# Side-chain chemistry between a nanobody and a DsrE family protein

A surface that mixes hydrocarbon, charge and exposed backbone poses a chemical problem: a binder must cover the apolar groups while compensating the polar ones for the water they lose. The target here, a DsrE family protein from Ferroglobus, offers such a surface, with leucines and glutamates lying close to glycine-containing loops.

Target sequence: MKNVSVIFHSGSYDRVHHGLSIALSALLMGGKAKLYFTHASLKYVKKGVKPSEKIVVEGDEYYAERYVSSVEEGHVEKLEEMIRYCKEVGAEIYACPASMAMLNISRDELIDEVDEVIGLSDFINRSKDFDLIFI

Starting nanobody (VHH) sequence: QVKLQQSGGGLVQPGGSLRLSCAASESFSELSIQGWYRQAPGNQRELVATITGSGSTNYADSVKGRFTISRDNAKNTVYLQMNNLEPGDTAVYYCNLLALDPRGRYGLYWGQGTQVTVSS

In silico complex, binder last:
């Protein structure tokens, strides 16, 4: 069984969604998952507008249009649902305080699914014997 | 629609035992995970234990060694055996199921909740 720790850096909806899919797959197979939101990905754990209401996909314009259409048509789960699913089946979810300071985000502005605000060194230490994935 | 029906629970003295049951109204994919969660008044819901379709289990540290999650596939039922109960275990307990449907979409289903009270 694989234990995965995913560090999210990207602000691209499709990349973050896929990182959540990796974590959920590990959980469904009996592994553990830790999720760490940093930099542009912090917008996905901020209270307010749901990610699926304002989908940003980086890259090729045709690909981005197809991806957005797939989410709207119900072929791809909403990102906020994926976060909730991960949390509900045991993922640990963390946010980076340095990134929060850079973006002027306070703890009160984070969604309830975020368990703790911890530094990168702490997250890496907690991820001992986990496969570390950067997205 | 999958429905989860919970049973068990009730009032028990410290040190006692209870067994919670959660029966699903129909069978579903082995790519699934079921769990028990609890919520005391004024607190967030917390994970207690999970079991995957393959039988792998995980437990919250606060219940390790005291609680056991198990599943009877023939009855589509998951159980939580709770031993050496403490007043801190008092909460409403919820079971859930996350499973893939035939189209490859996740569905998350919750039971109705059952009260567990540990008191003299």

None of these binders has been made or assayed, so structures and outcomes alike are predictions. Numbering runs sequentially along each chain and follows no antibody scheme. Each variant is compared with the parent, the best design so far.

## The apolar patch and its bordering loop

Predicted binding with valine in place of Thr52 and serine in place of Arg103 is better than that of the parent. In CDR2, Thr52 meets only target Leu28, whereas valine also reaches Met29 and Gly30. Binder Asn58 and Asn96 gain hydrogen bonds to the target backbone at Gly30 and Glu88, respectively. Exchanging a hydroxyl for a methyl plausibly suits this apolar spot, but CDR3 position 103, though without lasting contact before or after, may also contribute. Both mutations are carried forward.

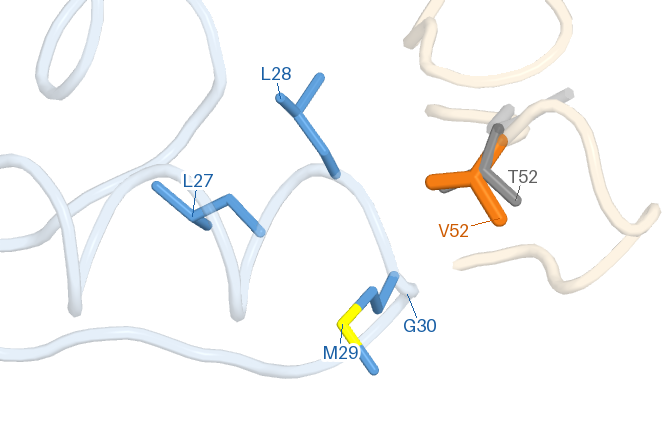
Valine (orange) in place of Thr52 (gray), with target Leu27, Leu28, Met29 and Gly30 (blue). Dashes in these pictures mark polar contacts in a single prediction; only those that persist from model to model count as bonds in the text.

In the variant with alanine in place of Ile33, aspartate in place of Asn58, phenylalanine in place of Leu98 and glutamine in place of Arg105, predicted recognition of the target is far poorer. In the parent, Ile33 (CDR1) and Leu98 (CDR3) together cover target Leu24, Leu28, Tyr85 and Val89, while Arg105 pairs with target Glu77. The variant yields no reliable complex, and the loss cannot be traced to one mutation.

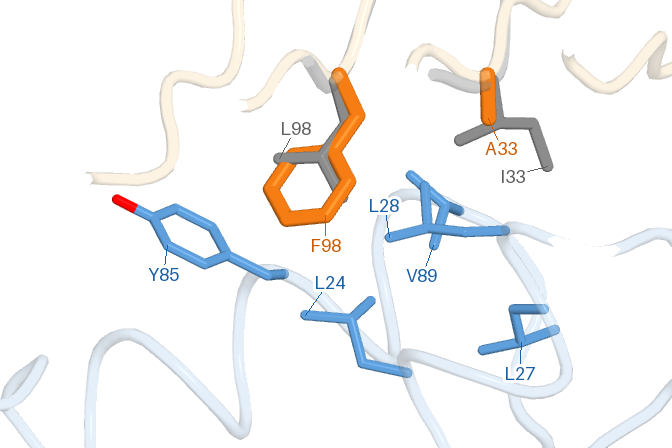
Phenylalanine in place of Leu98 and alanine in place of Ile33, overlaid on the parent's pose, with target Leu24, Leu28, Tyr85 and Val89.

The binder bearing glycine in place of Asn58 is predicted to underperform the parent. This CDR2 position loses its hydrogen bond to the backbone of target Gly30, and binder Asn96 loses its bond to target Glu88. The missing amide and a more flexible backbone are both plausible causes.

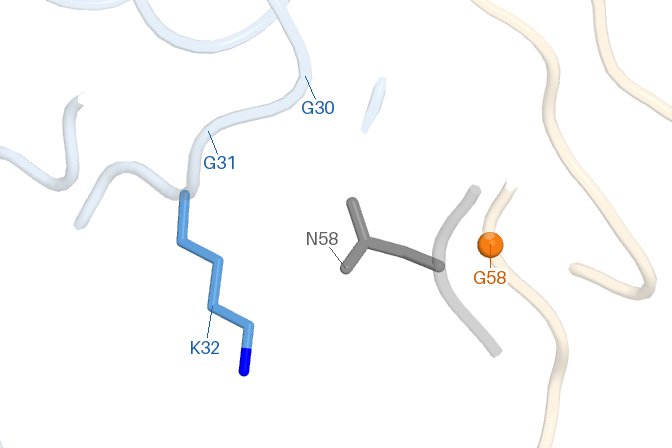
Glycine in place of Asn58, with target Gly30, Gly31 and Lys32.

With valine in place of Ile33, the binder's modelled hold on the target is weaker. Both side chains rest against target Leu28 and Val89, and binder Tyr106 even gains contact with target Met82, so the contacts do not explain the decline. Valine, one carbon smaller, may fill the space less completely.

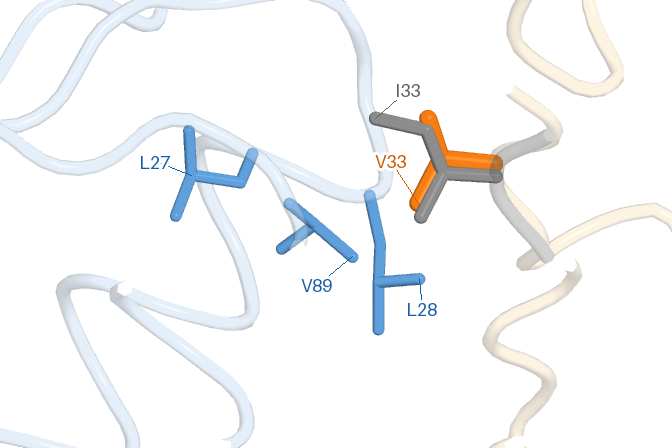
Valine in place of Ile33, with target Leu27, Leu28 and Val89.

Carrying alanine in place of Asn58 and glycine in place of Leu98, the binder is expected to bind worse than the parent. Ala58 gives up the bond to target Gly30 and only grazes Met1 and Met29. Gly98 brushes target Leu28, where leucine covers Leu24, Tyr85 and Val89. The binder shifts, and its Ile33 parts from target Val89. Lost apolar bulk probably matters, although its cost cannot be separated from that of the lost amide.

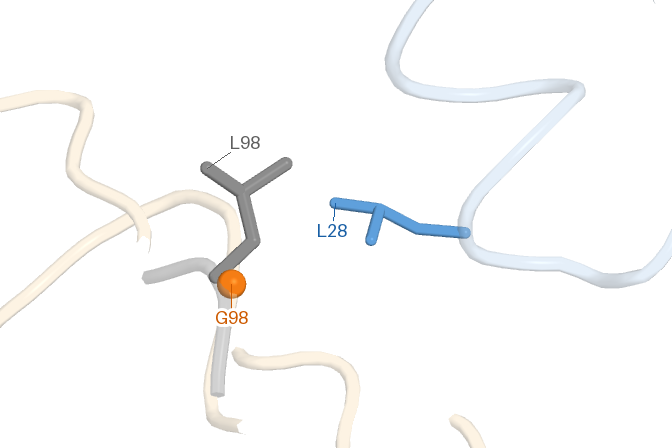
Glycine in place of Leu98, with target Leu28 and the parent overlaid on the new pose.

## CDR2 at the end of a target helix

Computed binding with lysine in place of Val52 and asparagine in place of Ser56 is far worse than that of the parent. Lysine trades valine's contacts with target Leu28, Met29 and Gly30 for a hydrogen bond to the Leu27 backbone, while position 56 stays at the fringe of target Gly30. Binder Tyr37, Asn58 and Asn96 all lose their bonds to the target backbone, suggesting that the disturbance spreads beyond the mutated positions.

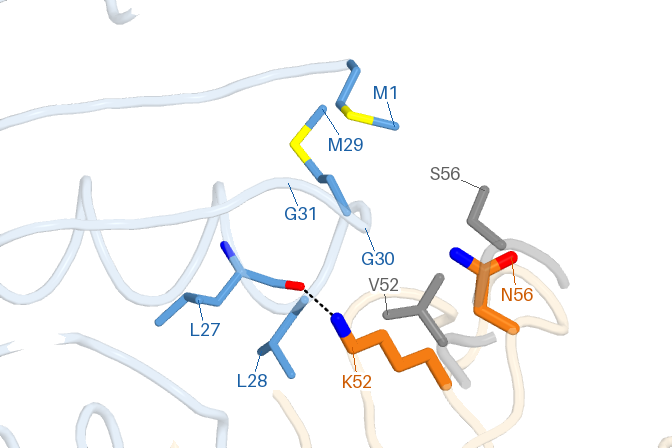
Lysine in place of Val52 and asparagine in place of Ser56, with target Met1 and Leu27 through Gly31.

In the variant with arginine in place of Val52, predicted recognition is poorer. Arginine also bonds to the backbone of target Leu27 and keeps contact with Gly30, but it leaves Leu28 and Met29, and the same bonds disappear elsewhere. This single mutation supports the inference that a long cation suits the position less well than a compact apolar group.

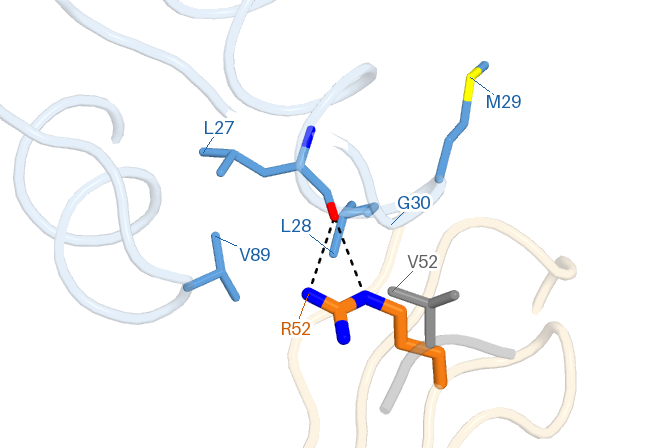
Arginine in place of Val52, with target Leu27 through Gly30 and Val89.

## CDR3 and the surface around target Glu77

The binder bearing glycine in place of Ser32 and tryptophan in place of Tyr106 is predicted to fall far short of the parent. Tyr106 lies against target Leu24, Leu28, Glu77 and Tyr85, and its backbone bonds to Glu77. Tryptophan retains only packing against Glu77, and binder Arg105 loses its salt bridge. The larger ring may not fit, though Gly32, which drops a faint contact with target Leu28, could also loosen CDR1.

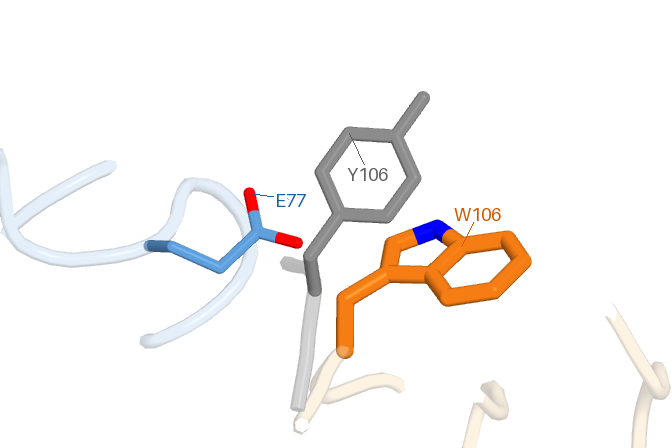
Tryptophan in place of Tyr106, with target Glu77 and the parent overlaid on the new pose.

With valine in place of Tyr106, the computed hold on the target is much weaker. No dependable bound arrangement emerges, so new contacts cannot be described. Hydrophobicity alone appears insufficient: a short, branched side chain presumably cannot span the target from Leu24 to Tyr85 as tyrosine does.

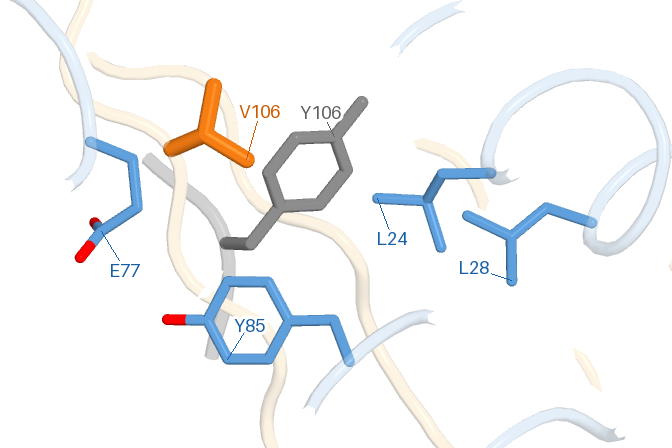
Valine in place of Tyr106, with target Leu24, Leu28, Glu77 and Tyr85.

Carrying lysine in place of Arg105, the binder is expected to bind much like the parent. Lysine preserves both the salt bridge to target Glu77 and the hydrogen bond to the Gly74 backbone, which suggests that either long cation serves here. The parent keeps arginine.

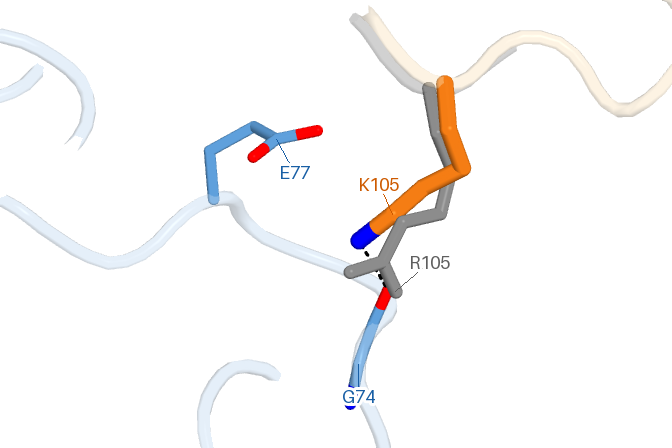
Lysine in place of Arg105, with target Gly74 and Glu77.

## The binder's loops across the target helices

Predicted binding with methionine in place of Ile33 is better than that of the parent. The side chain keeps contact with target Val89 and exchanges Leu28 for Glu88. In the binder's framework, Tyr37 now bonds to the side chain of target Glu88 instead of its backbone. Binder Arg105 gains contact with target His75, while Val52 and Asn58 lose their links to target Gly30. Given these mixed changes, a better fit by the longer, unbranched chain is only an inference. Met33 is carried forward.

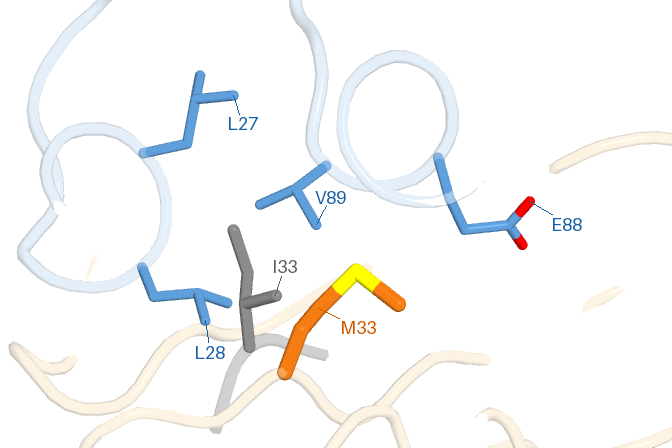
Methionine in place of Ile33, with target Leu27, Leu28, Glu88 and Val89.

In the variant with isoleucine in place of Ser56, modelled recognition is far poorer. Serine skims target Gly30, and isoleucine adds only glancing contacts with Met1 and Met29. Binder Met33 parts from target Glu88, and Tyr37 returns to that residue's backbone. These modest rearrangements do not account for so large a loss.

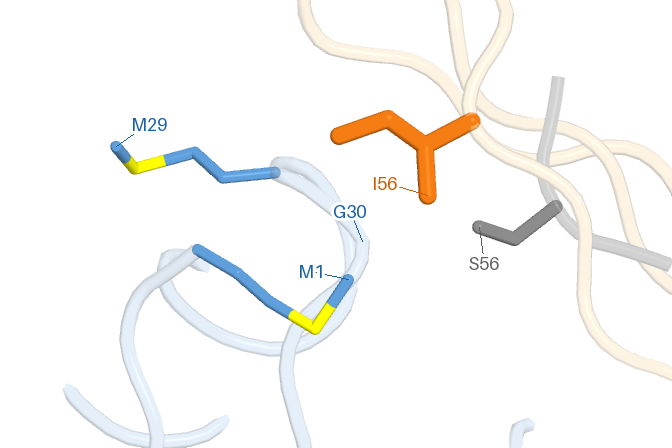
Isoleucine in place of Ser56, with target Met1, Met29 and Gly30.

The binder bearing phenylalanine in place of Ser32 is predicted to underperform the parent by a wide margin. Serine lightly touches target Leu28, whereas the ring finds no stable partner and the binder docks differently. Added bulk may reshape CDR1 next to Met33.

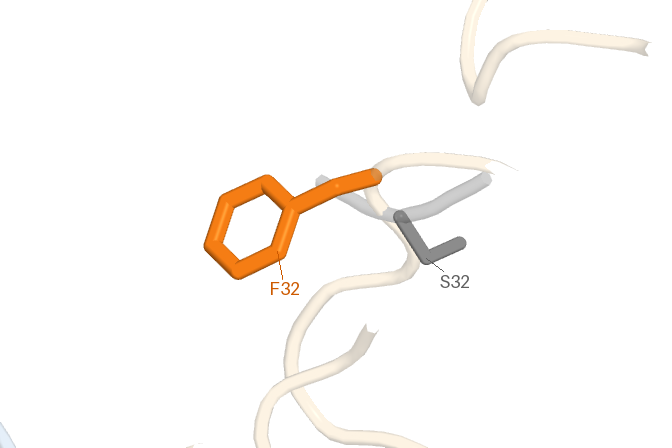
Phenylalanine in place of Ser32, with the parent overlaid on the new pose and no target residue near enough to draw.

With aspartate in place of Gln34, isoleucine in place of Ser56, phenylalanine in place of Leu98 and serine in place of Gly107, the binder's predicted hold is stronger. In this parent Leu98 meets only target Tyr85, while phenylalanine also covers Leu24, Leu28 and Val89. Ile56 settles against target Gly30, binder Met33 reaches target Leu27, and neither Asp34 nor Ser107 makes a persistent contact. The ring's wider coverage is an attractive explanation, but no variant isolates it, and the poor showing of Ile56 alone warns that context may matter. All four mutations are carried forward.

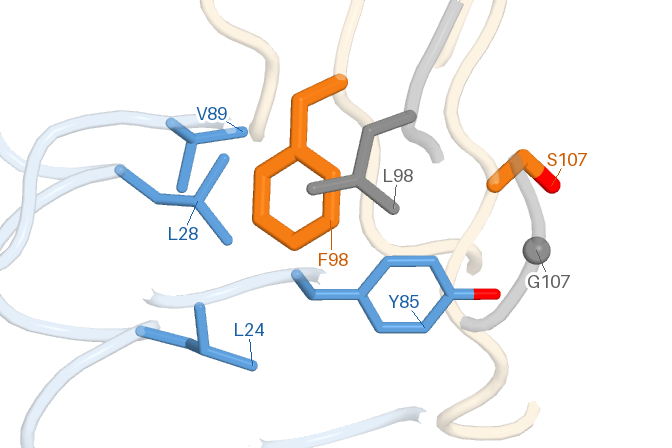
Phenylalanine in place of Leu98 and serine in place of Gly107, with target Leu24, Leu28, Tyr85 and Val89.

Carrying glutamate in place of Leu31, phenylalanine in place of Ser32, glutamine in place of Met33 and serine in place of Asp101, the binder is expected to bind far worse than the parent. In the parent, Leu31 and Ser32 graze target Leu28, Met33 lies against target Leu27 and Val89, and Asp101 has no lasting target partner. The variant cannot be placed with confidence. Polar groups beside the apolar patch may be costly, and Phe32 is unfavorable alone in an earlier parent, but the individual effects are unresolved.

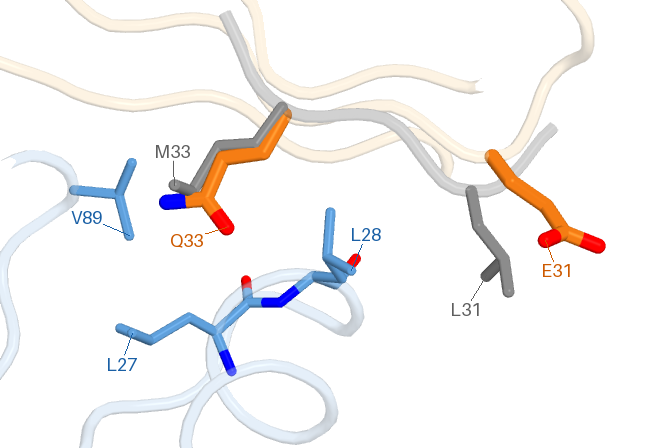
Glutamine in place of Met33 and glutamate in place of Leu31, overlaid on the parent's pose, with target Leu27, Leu28 and Val89.

## The interface as a whole

The best design carries Met33, Asp34, Val52, Ile56, Phe98, Ser103 and Ser107. It is predicted to bind far better than the starting nanobody, and its interface is modelled with confidence.

Final sequence: QVKLQQSGGGLVQPGGSLRLSCAASESFSELSMDGWYRQAPGNQRELVATIVGSGITNYADSVKGRFTISRDNAKNTVYLQMNNLEPGDTAVYYCNLFALDPSGRYSLYWGQGTQVTVSS

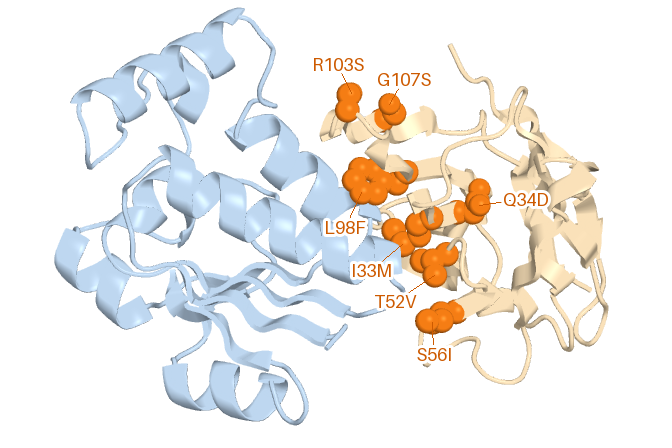
The final complex, with the target pale blue, the binder pale orange and side chains that differ from the start as orange spheres.

The predictions favor a binder that covers the target's apolar helix surfaces with closely fitting side chains. Methionine at position 33 lies against target Leu27 and Val89, valine at 52 against Leu28 through Gly30, and tyrosine at 106 against Leu24, Met82 and Tyr85. Phenylalanine at 98 and isoleucine at 56 are supported only in combination with their companion mutations. Around this core, binder Tyr37, Asn58 and Arg105 bond to the target backbone at Glu88, Gly30 and Gly74, respectively, and lysine appears acceptable at 105. Binder Leu100, Leu108 and Trp110 add contacts that no mutation tests.

The predictions disfavor long cations at 52, valine at 33 or 106, glycine at 58, phenylalanine at 32 and isoleucine introduced alone at 56. Glycine at 98 and tryptophan at 106 are also suspect, though each appears only alongside another mutation.